Shaping a nanobody against the GspE N-terminal domain

How does a binder cover a surface where oily and charged side chains lie side by side? This site on a bacterial type II secretion system protein GspE N-terminal domain-containing protein mixes both across helices, strands and loops. Burying hydrophobic groups is generally favorable, but a polar group stripped of water needs a new partner. All structures and binding changes here are computed predictions, not laboratory observations.

Target sequence: MMRGKRLGELLIEAGLINREQLNQALGIQKRTGEKLGQVLTRLEYISTDELIEFLSKQHGAQSIDLGKELVDEGVIGLIPEHVARRYRAVPVKFKVESGSKKLVVAMADPSNLEVVDTIRFISGYSIEPVFVREESIEWFITYCYHKRIGLK

Starting nanobody: EVQLVESGGGLVQPGGSLRLSCAASGFSLDGPLYIHWVRRAPGKGEELVARILPGGDTTYYADSVKGRFTISADISKNTAYLQMNSLRVEDTAVYYCARERFFLISSFSIYFIDHWGQGTLVTVSS

A model of the two together, with the target as the first chain:
């Protein structure tokens, strides 16, 4: 994730906003505590899709909108459902970096290295943990293992 | 197009109740998203009042409203609600509903409010 003030400068360099728009958004952010991206999209200076695409390019990575992605049964099958619920961690996709393959795992507590190590042993892959709010993780586990159309 | 339309605001006496509605269109509430109720009192910043994960029925409340307000959603009507009981003068504000989505990018998650309703005024006064 990019930091707030650096995000604004990068957006100007990319031609997505101008200096006046950034200054207005920063002023609002200072008063409200909102994140810069939220202010910019609320003011309609940049769309959510444009912002997400920009952030994806900046990190050299694909964004995942779980409402639009089919979860691969081969990926989900790497971690049994009862393990996913016990450790509050669900595999989402593979990510390839510099010729190596990592399993992206949504977790309620990505800082819990014992759980990361456990998932690494069970799955056989290096793990890239991603934080998901605890109130959402039960939904994600149910969605991934039971409710998704296209889950195999 | 994505729209959120609030209704149900009005004038009420302290101790009274109101029910706010947020009718969603252009997307389904049954997905990986949150609906927030956010309020803004005159001269104050925005305060998160409550949020719900409609597809999973999980909720959060600000301490200031816990026990008095209930957020809910009806997937079949694509509508979220805020039941406000035991209203106080300090609950006076414009109440907005907002959609928050999240995206996974590399090792980060981004929670992002991408649509707001127009707001509905709640006035609590004797």
């Amino acid at each position: 994730m990019m930091r707030g003030k650096r995000l604004g400068e990068l957006l100007i360099e990319a031609g997505l906003i101008n200096r006046e728009q950034l200054n207005q958004a920063l002023g609002i952010q200072k008063r409200t505590g909102e994140k810069l991206g939220q202010v910019l999209t609320r003011l309609e200076y940049i769309s959510t899709d444009e912002l997400i695409e920009f952030l994806s390019k900046q990190h050299g990575a694909q964004s995942i909108d779980l409402g639009k992605e089919l979860v691969d049964e081969g990926v989900i099958g790497l971690i049994p459902e009862h393990v996913a619920r016990r450790y509050r961690a669900v595999p989402v996709k593979f990510k390839v970096e510099s010729g190596s393959k990592k399993l992206v795992v949504a977790m309620a507590d990505p800082s819990n290295l014992e759980v990361v190590d456990t998932i690494r042993f069970i799955s056989g892959y290096s793990i890239e943990p991603v934080f998901v709010r605890e109130e959402s993780i039960e939904w994600f586990i149910t969605y991934c293992y039971h409710k998704r159309i296209g889950l195999k | 197009e994505v729209q959120l339309v609030e209704s149900g605001g009005g004038l009420v006496q302290p101790g009274g109740s109101l029910r706010l509605s947020c009718a969603a269109s252009g997307f389904s509430l049954d997905g990986p998203l949150y609906i927030h109720w956010v309020r803004r009192a005159p001269g104050k910043g925005e305060e998160l009042v409550a949020r719900i994960l409609p597809g999973g029925d999980t909720t959060y409340y600000a301490d200031s409203v816990k026990g008095r307000f209930t957020i809910s959603a009806d997937i079949s009507k694509n509508t979220a609600y805020l039941q406000m009981n035991s209203l106080r003068v300090e609950d006076t504000a414009v109440y907005y509903c907002a959609r928050e989505r999240f995206f996974l990018i590399s090792s980060f998650s981004i929670y992002f409010i991408d649509h707001w309703g127009q707001g509905t005024l709640v006035t609590v006064s004797s």

Numbering is sequential along each chain, not by an antibody scheme. Every swap is in the binder, whose variable loops are CDR1, CDR2 and CDR3. Each trial builds on, and is compared with, the best design so far.

Problem 1. What does p.Ser106Tyr do in CDR3?

Solution. It ranks lower, so serine stays. Binder Ser106 hydrogen-bonds to target Lys95, while the variant has no reliable placement. Tyrosine also has a hydroxyl, but its ring may need too much room.

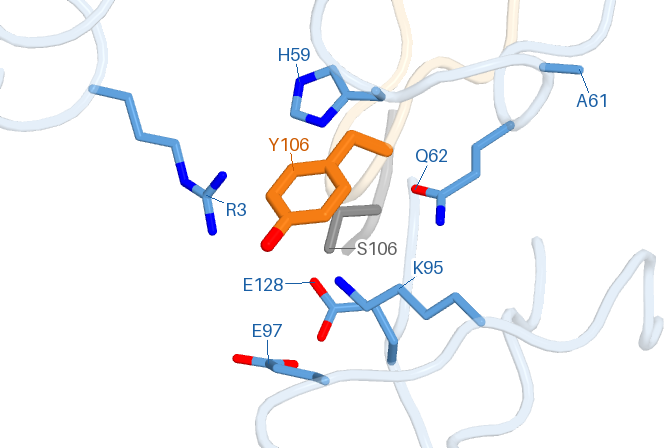
The swap p.Ser106Tyr, old side chain gray and new one orange, with target residues including Gln62, Lys95 and Glu128 in blue. These views use one predicted model apiece and draw its polar contacts as dashes; some don't hold up in repeat predictions, and the text doesn't count them.

Problem 2. How does a larger CDR3 ring, p.Phe103Trp, fare?

Solution. This is a predicted loss and is dropped. Binder Phe103 rests against target Ile52 and Asp65. Tryptophan may be too bulky there, though its contacts are uncertain.

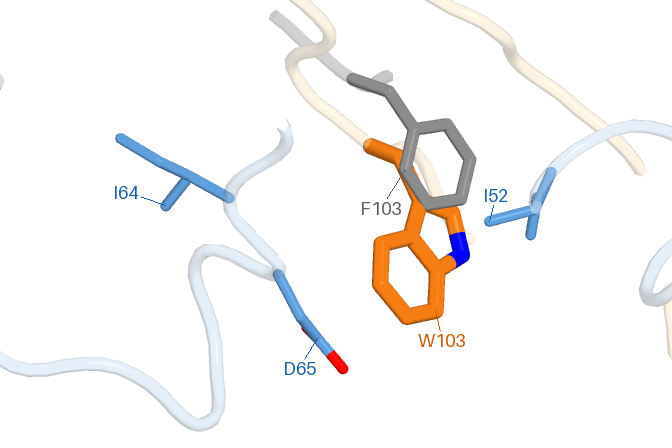
The swap p.Phe103Trp beside target Ile52, Ile64 and Asp65.

Problem 3. What follows from p.Tyr34Trp + p.Glu100Asp, in CDR1 and CDR3?

Solution. The pair scores below the start and is discarded. Binder Tyr34 hydrogen-bonds to target Glu135 and Ser136, and binder Glu100 forms a salt bridge with target Arg133. No dependable pose emerges, but losing the hydroxyl or shortening the acid could disrupt this network.

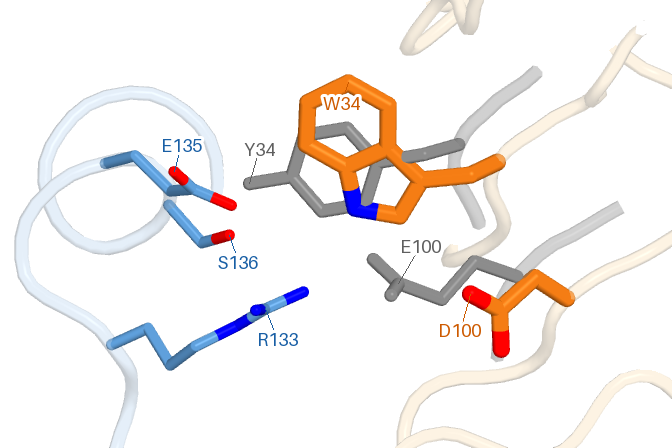
The swaps p.Tyr34Trp + p.Glu100Asp with target Arg133, Glu135 and Ser136.

Problem 4. What about p.Pro32Phe + p.Leu53Phe, in CDR1 and CDR2?

Solution. The modelled interface improves, and both swaps carry forward. Binder Phe32 keeps proline's contacts with target Leu66, Gly67 and Trp139, adding Ser136 and Phe140. Binder Phe53 retains target Glu135 and Trp139 and also reaches Ser136. The rings plausibly cover this aromatic patch more fully, although neither is tested alone.

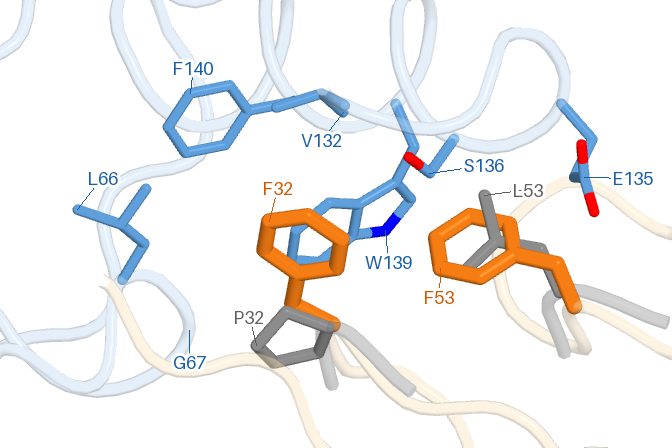
The swaps p.Pro32Phe + p.Leu53Phe with target Leu66, Ser136, Trp139 and Phe140.

Problem 5. How does CDR3 respond to p.Ser107Gly + p.Phe112Tyr?

Solution. The design ranks far lower and is set aside. Binder Ser107 hydrogen-bonds to target Lys95 and Glu128, while binder Phe112 nestles among target residues including Thr41, Thr48 and Leu51. The variant's placement is unclear, but glycine may loosen the loop, and tyrosine may bury an unpaired hydroxyl.

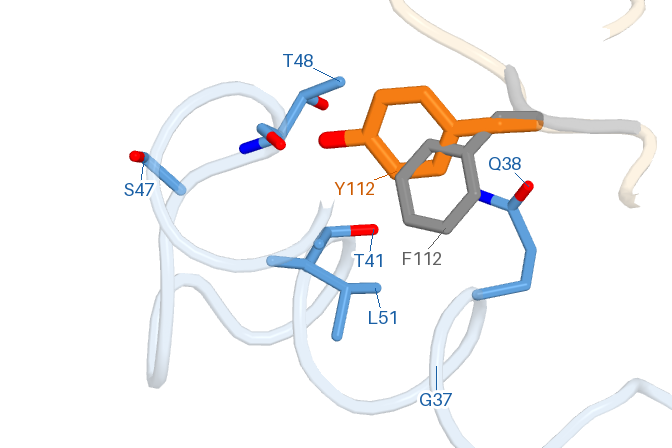
The swap p.Phe112Tyr, laid onto the earlier design's pose, near target Thr41, Thr48 and Leu51.

Problem 6. What comes of p.Thr58Ala + p.Arg101Pro + p.Ser106Val + p.Ile113Phe, across CDR2 and CDR3?

Solution. A large predicted loss rules out the set. Binder Thr58 and Ile113 contact target Glu135 and Gln38 respectively, and binder Arg101 pairs with target Asp65. Proline cannot make that salt bridge and restricts the backbone, but without a trustworthy pose the cause stays open.

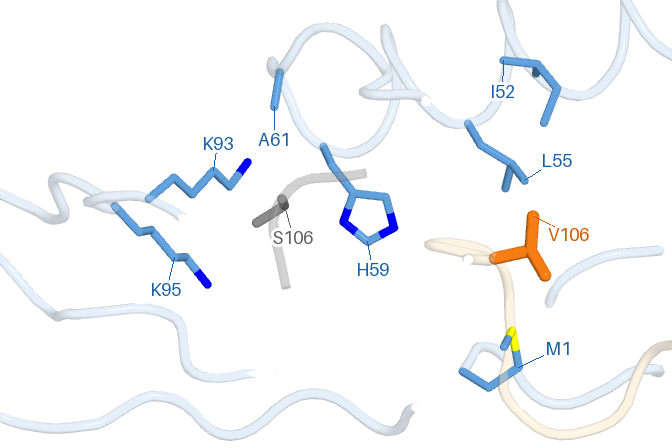
The swap p.Ser106Val, laid onto the earlier design's pose, near target His59, Lys93 and Lys95.

Problem 7. Where does p.Leu104Trp + p.Ser109Tyr, in CDR3, rank?

Solution. It ranks far lower, and neither swap stays. Binder Leu104 pairs backbone to backbone with target Ile64, and binder Ser109 hydrogen-bonds to the backbone of target Phe131. Large rings might obstruct such close approaches, though the new geometry is unresolved.

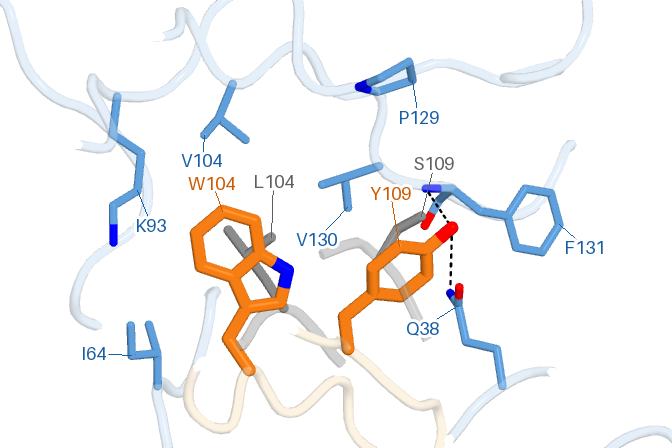
The swaps p.Leu104Trp + p.Ser109Tyr with target Ile64, Val130 and Phe131.

Problem 8. What happens with p.Phe103Ile + p.Ile105Trp + p.Ser107Trp + p.Ile110Asp, all in CDR3?

Solution. The set is predicted to strengthen binding and becomes the best design so far. The pose shifts. Binder Ile103 keeps contact with target Ile52 and also meets Asp65. Binder Trp105 lies against target Ile52 and Ser63 and makes a backbone hydrogen bond with Phe131. Binder Trp107 gives up serine's hydrogen bonds and takes over target Leu55 and His59 from position 105.

Binder Asp110 replaces a scarcely engaged isoleucine and forms a salt bridge with target Lys35. Broader hydrophobic cover and the new charge pair may outweigh contacts lost by binder Phe32, but no single swap can be credited.

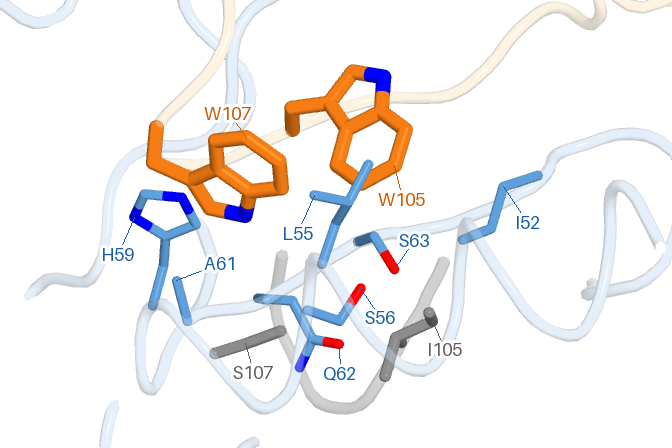
The swaps p.Ile105Trp + p.Ser107Trp, with the old binder laid onto the new pose, near target Ile52, Leu55, His59 and Ser63.

Problem 9. How does p.Gly56Ile + p.Phe102Val + p.Trp105Met + p.Ile113Asn, in CDR2 and CDR3, compare?

Solution. The modelled interface deteriorates sharply, so the set is dropped. Binder Gly56 and Ile113 only graze the target, whereas binder Phe102 and Trp105 form backbone hydrogen bonds with target Leu66 and Phe131 respectively. Their rings may support that pairing, although the variant cannot be placed reliably.

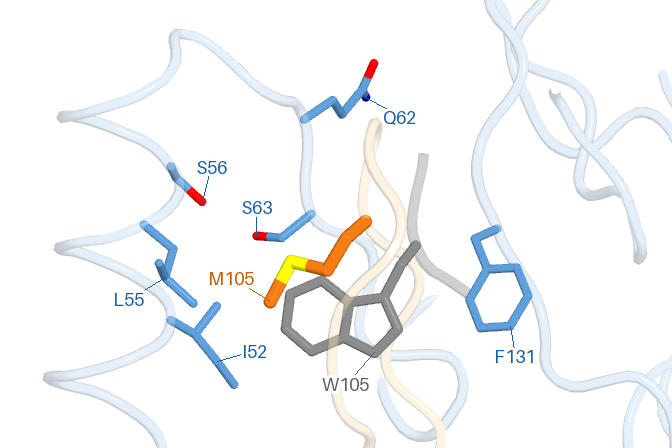
The swap p.Trp105Met with target Ile52, Ser63 and Phe131.

Problem 10. What is the effect of p.Ile103Arg + p.Phe112Asn in CDR3?

Solution. It scores far below the best design so far, which stands. Binder Arg103 keeps isoleucine's neighbors and adds a salt bridge to target Asp65. Binder Asn112, however, loses the ring's contacts with target Thr48, Leu51 and Ile52. An added charge pair apparently need not repay lost hydrophobic burial.

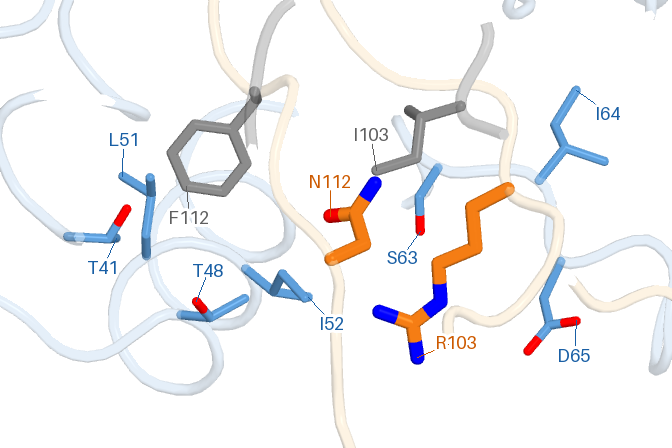
The swaps p.Ile103Arg + p.Phe112Asn with target Thr48, Leu51, Ile52 and Asp65.

Problem 11. Does p.Gly55Asp in CDR2 make a difference?

Solution. It is predicted to weaken binding, so glycine remains. Both residues merely brush target Trp139, and the contacts do not explain the result.

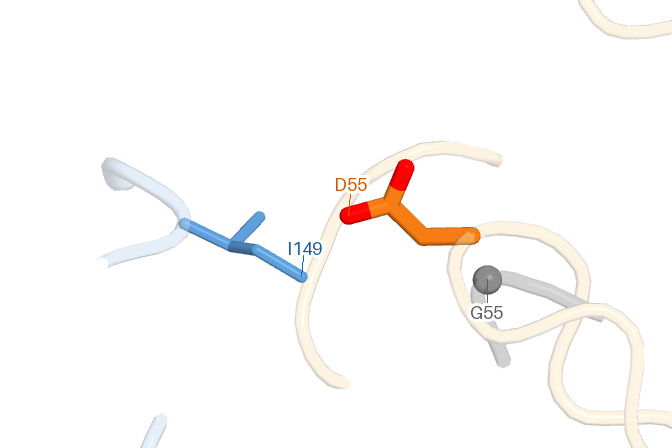
The swap p.Gly55Asp with target Ile149.

Problem 12. What does p.Phe108Gln + p.Tyr111Arg bring to CDR3?

Solution. It brings a large predicted loss and is not kept. The old residues make little contact, while binder Gln108 meets target Phe131 and binder Arg111 forms a salt bridge with target Glu135. However, the new arginine also sits against target Arg133, so repulsion may contribute.

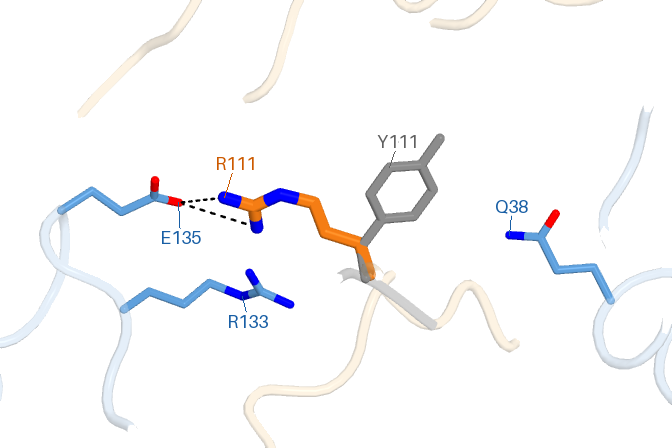
The swap p.Tyr111Arg with target Gln38, Arg133 and Glu135.

Problem 13. How does p.Phe32Pro + p.Thr58Ser + p.Trp105Glu + p.Trp107Ser, spanning all three loops, fare?

Solution. It ranks much lower and is discarded. The swaps remove the rings covering target Trp139, Tyr143, Ile52 and Leu55. No credible pose results, but lost nonpolar contact is a reasonable explanation.

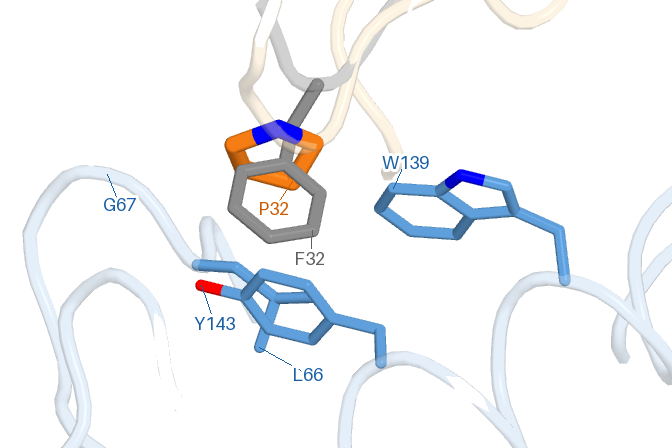
The swap p.Phe32Pro with target Leu66, Gly67, Trp139 and Tyr143.

Problem 14. What about p.Arg51Tyr + p.Ser106His + p.Trp107Tyr + p.Tyr111Glu, in CDR2 and CDR3?

Solution. These swaps are predicted to weaken binding greatly, and none is retained. Binder Arg51 forms a salt bridge with target Glu135, and binder Ser106 now hydrogen-bonds to the backbone of target Gln62. Removing the charge or crowding that backbone could be costly, though the new contacts are unknown.

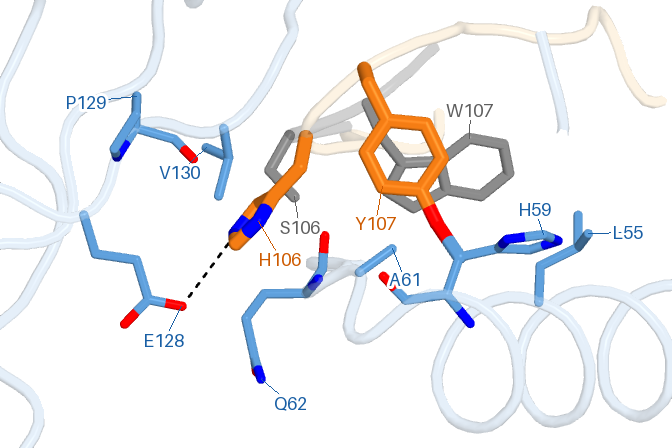
The swaps p.Ser106His + p.Trp107Tyr with target Leu55, His59 and Gln62.

Problem 15. Where does p.Arg101Lys + p.Trp107Ser, in CDR3, land?

Solution. It scores below the best design so far and is dropped. Binder Arg101 bridges target Asp49 and Asp65, while lysine, lacking arginine's broad charged group, reaches only Asp65. Binder Ser107 loses tryptophan's contacts with target Leu55 and His59. Either change could matter.

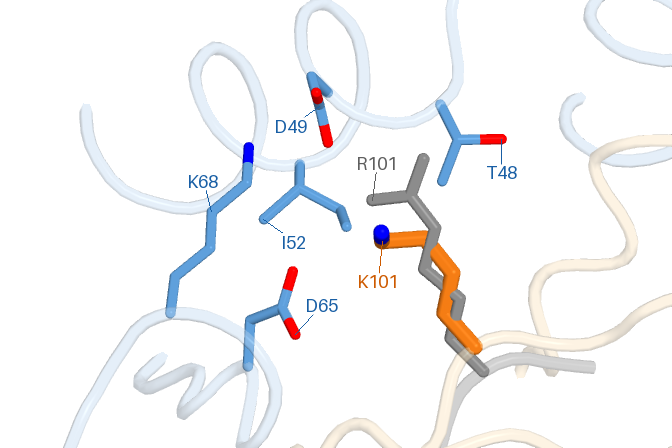
The swap p.Arg101Lys with target Asp49, Asp65 and Lys68.

Problem 16. What follows from p.Gly56Phe + p.Thr59Arg + p.Ser106Val + p.Ser109Val, in CDR2 and CDR3?

Solution. The modelled interface deteriorates severely, and nothing carries forward. Of these binder residues, only Ser106 is closely engaged, with target Gln62. Valine's branching and missing hydroxyl may disturb that contact, but an uncertain pose and simultaneous swaps prevent a firm assignment.

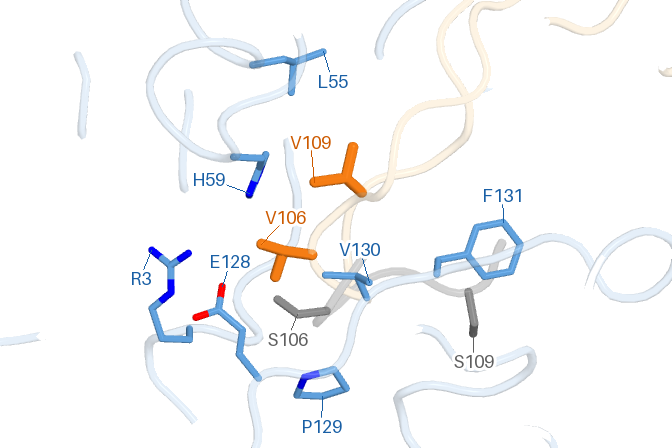
The swaps p.Ser106Val + p.Ser109Val with target Leu55, His59, Glu128 and Phe131.

Problem 17. What does p.Phe112Leu do in CDR3?

Solution. It gives a predicted gain and is kept. Binder Leu112 holds on to target Leu51 and Ile52 while releasing Thr48. Binder Trp105 gains target Leu55 and Ser56, although binder Trp107 loses target His59. A smaller side chain that is still nonpolar may let the loop settle better against this helix.

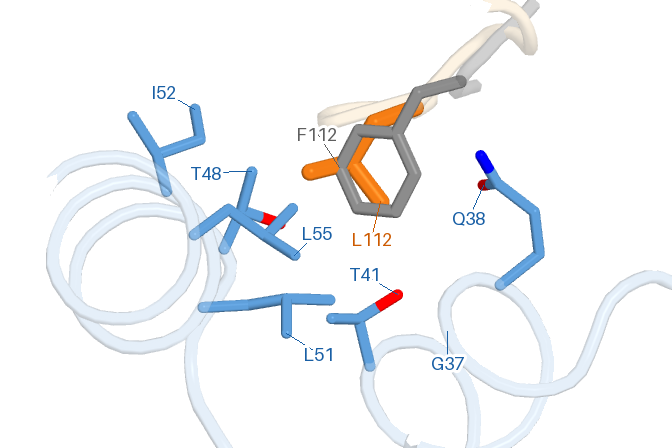
The swap p.Phe112Leu with target Thr48, Leu51, Ile52 and Leu55.

The overall best design carries p.Pro32Phe + p.Leu53Phe + p.Phe103Ile + p.Ile105Trp + p.Ser107Trp + p.Ile110Asp + p.Phe112Leu. It scores far above the start, with moderate confidence in its predicted interface.

Final nanobody: EVQLVESGGGLVQPGGSLRLSCAASGFSLDGFLYIHWVRRAPGKGEELVARIFPGGDTTYYADSVKGRFTISADISKNTAYLQMNSLRVEDTAVYYCARERFILWSWFSDYLIDHWGQGTLVTVSS

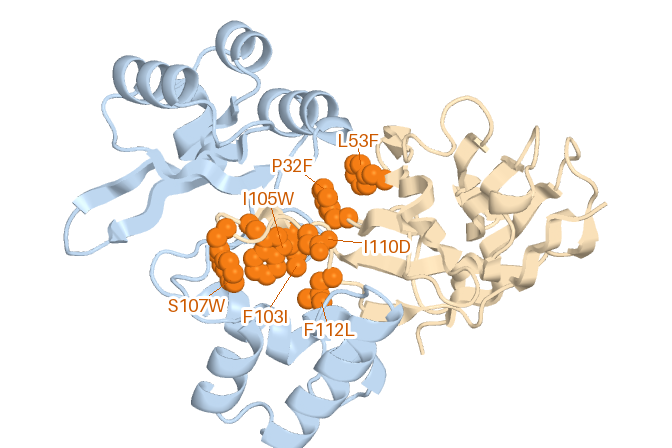
The final complex, target pale blue and binder pale orange, with side chains that differ from the start as orange spheres.

The predictions favor a binder that covers the target's hydrophobic patches. Aromatic rings at binder positions 32 and 53 meet target Trp139, while binder Ile103, Trp105, Trp107 and Leu112 line the helix bearing target Leu51, Ile52 and Leu55. Only the leucine's benefit is isolated, as the others arrive in groups. Binder positions 102, 104, 105 and 106 add backbone hydrogen bonds, with a small serine favored at 106.

Around this core, the predictions favor complementary charges: binder Arg51 with target Glu135, binder Glu100 with target Arg133, binder Arg101 with target Asp49 and Asp65, and binder Asp110 with target Lys35. Single swaps argue against tryptophan at binder position 103, tyrosine at 106 and aspartate at 55. Grouped swaps suggest, less firmly, avoiding polar groups at 112, an added positive charge beside target Arg133, and removal of the rings that cover the hydrophobic patches.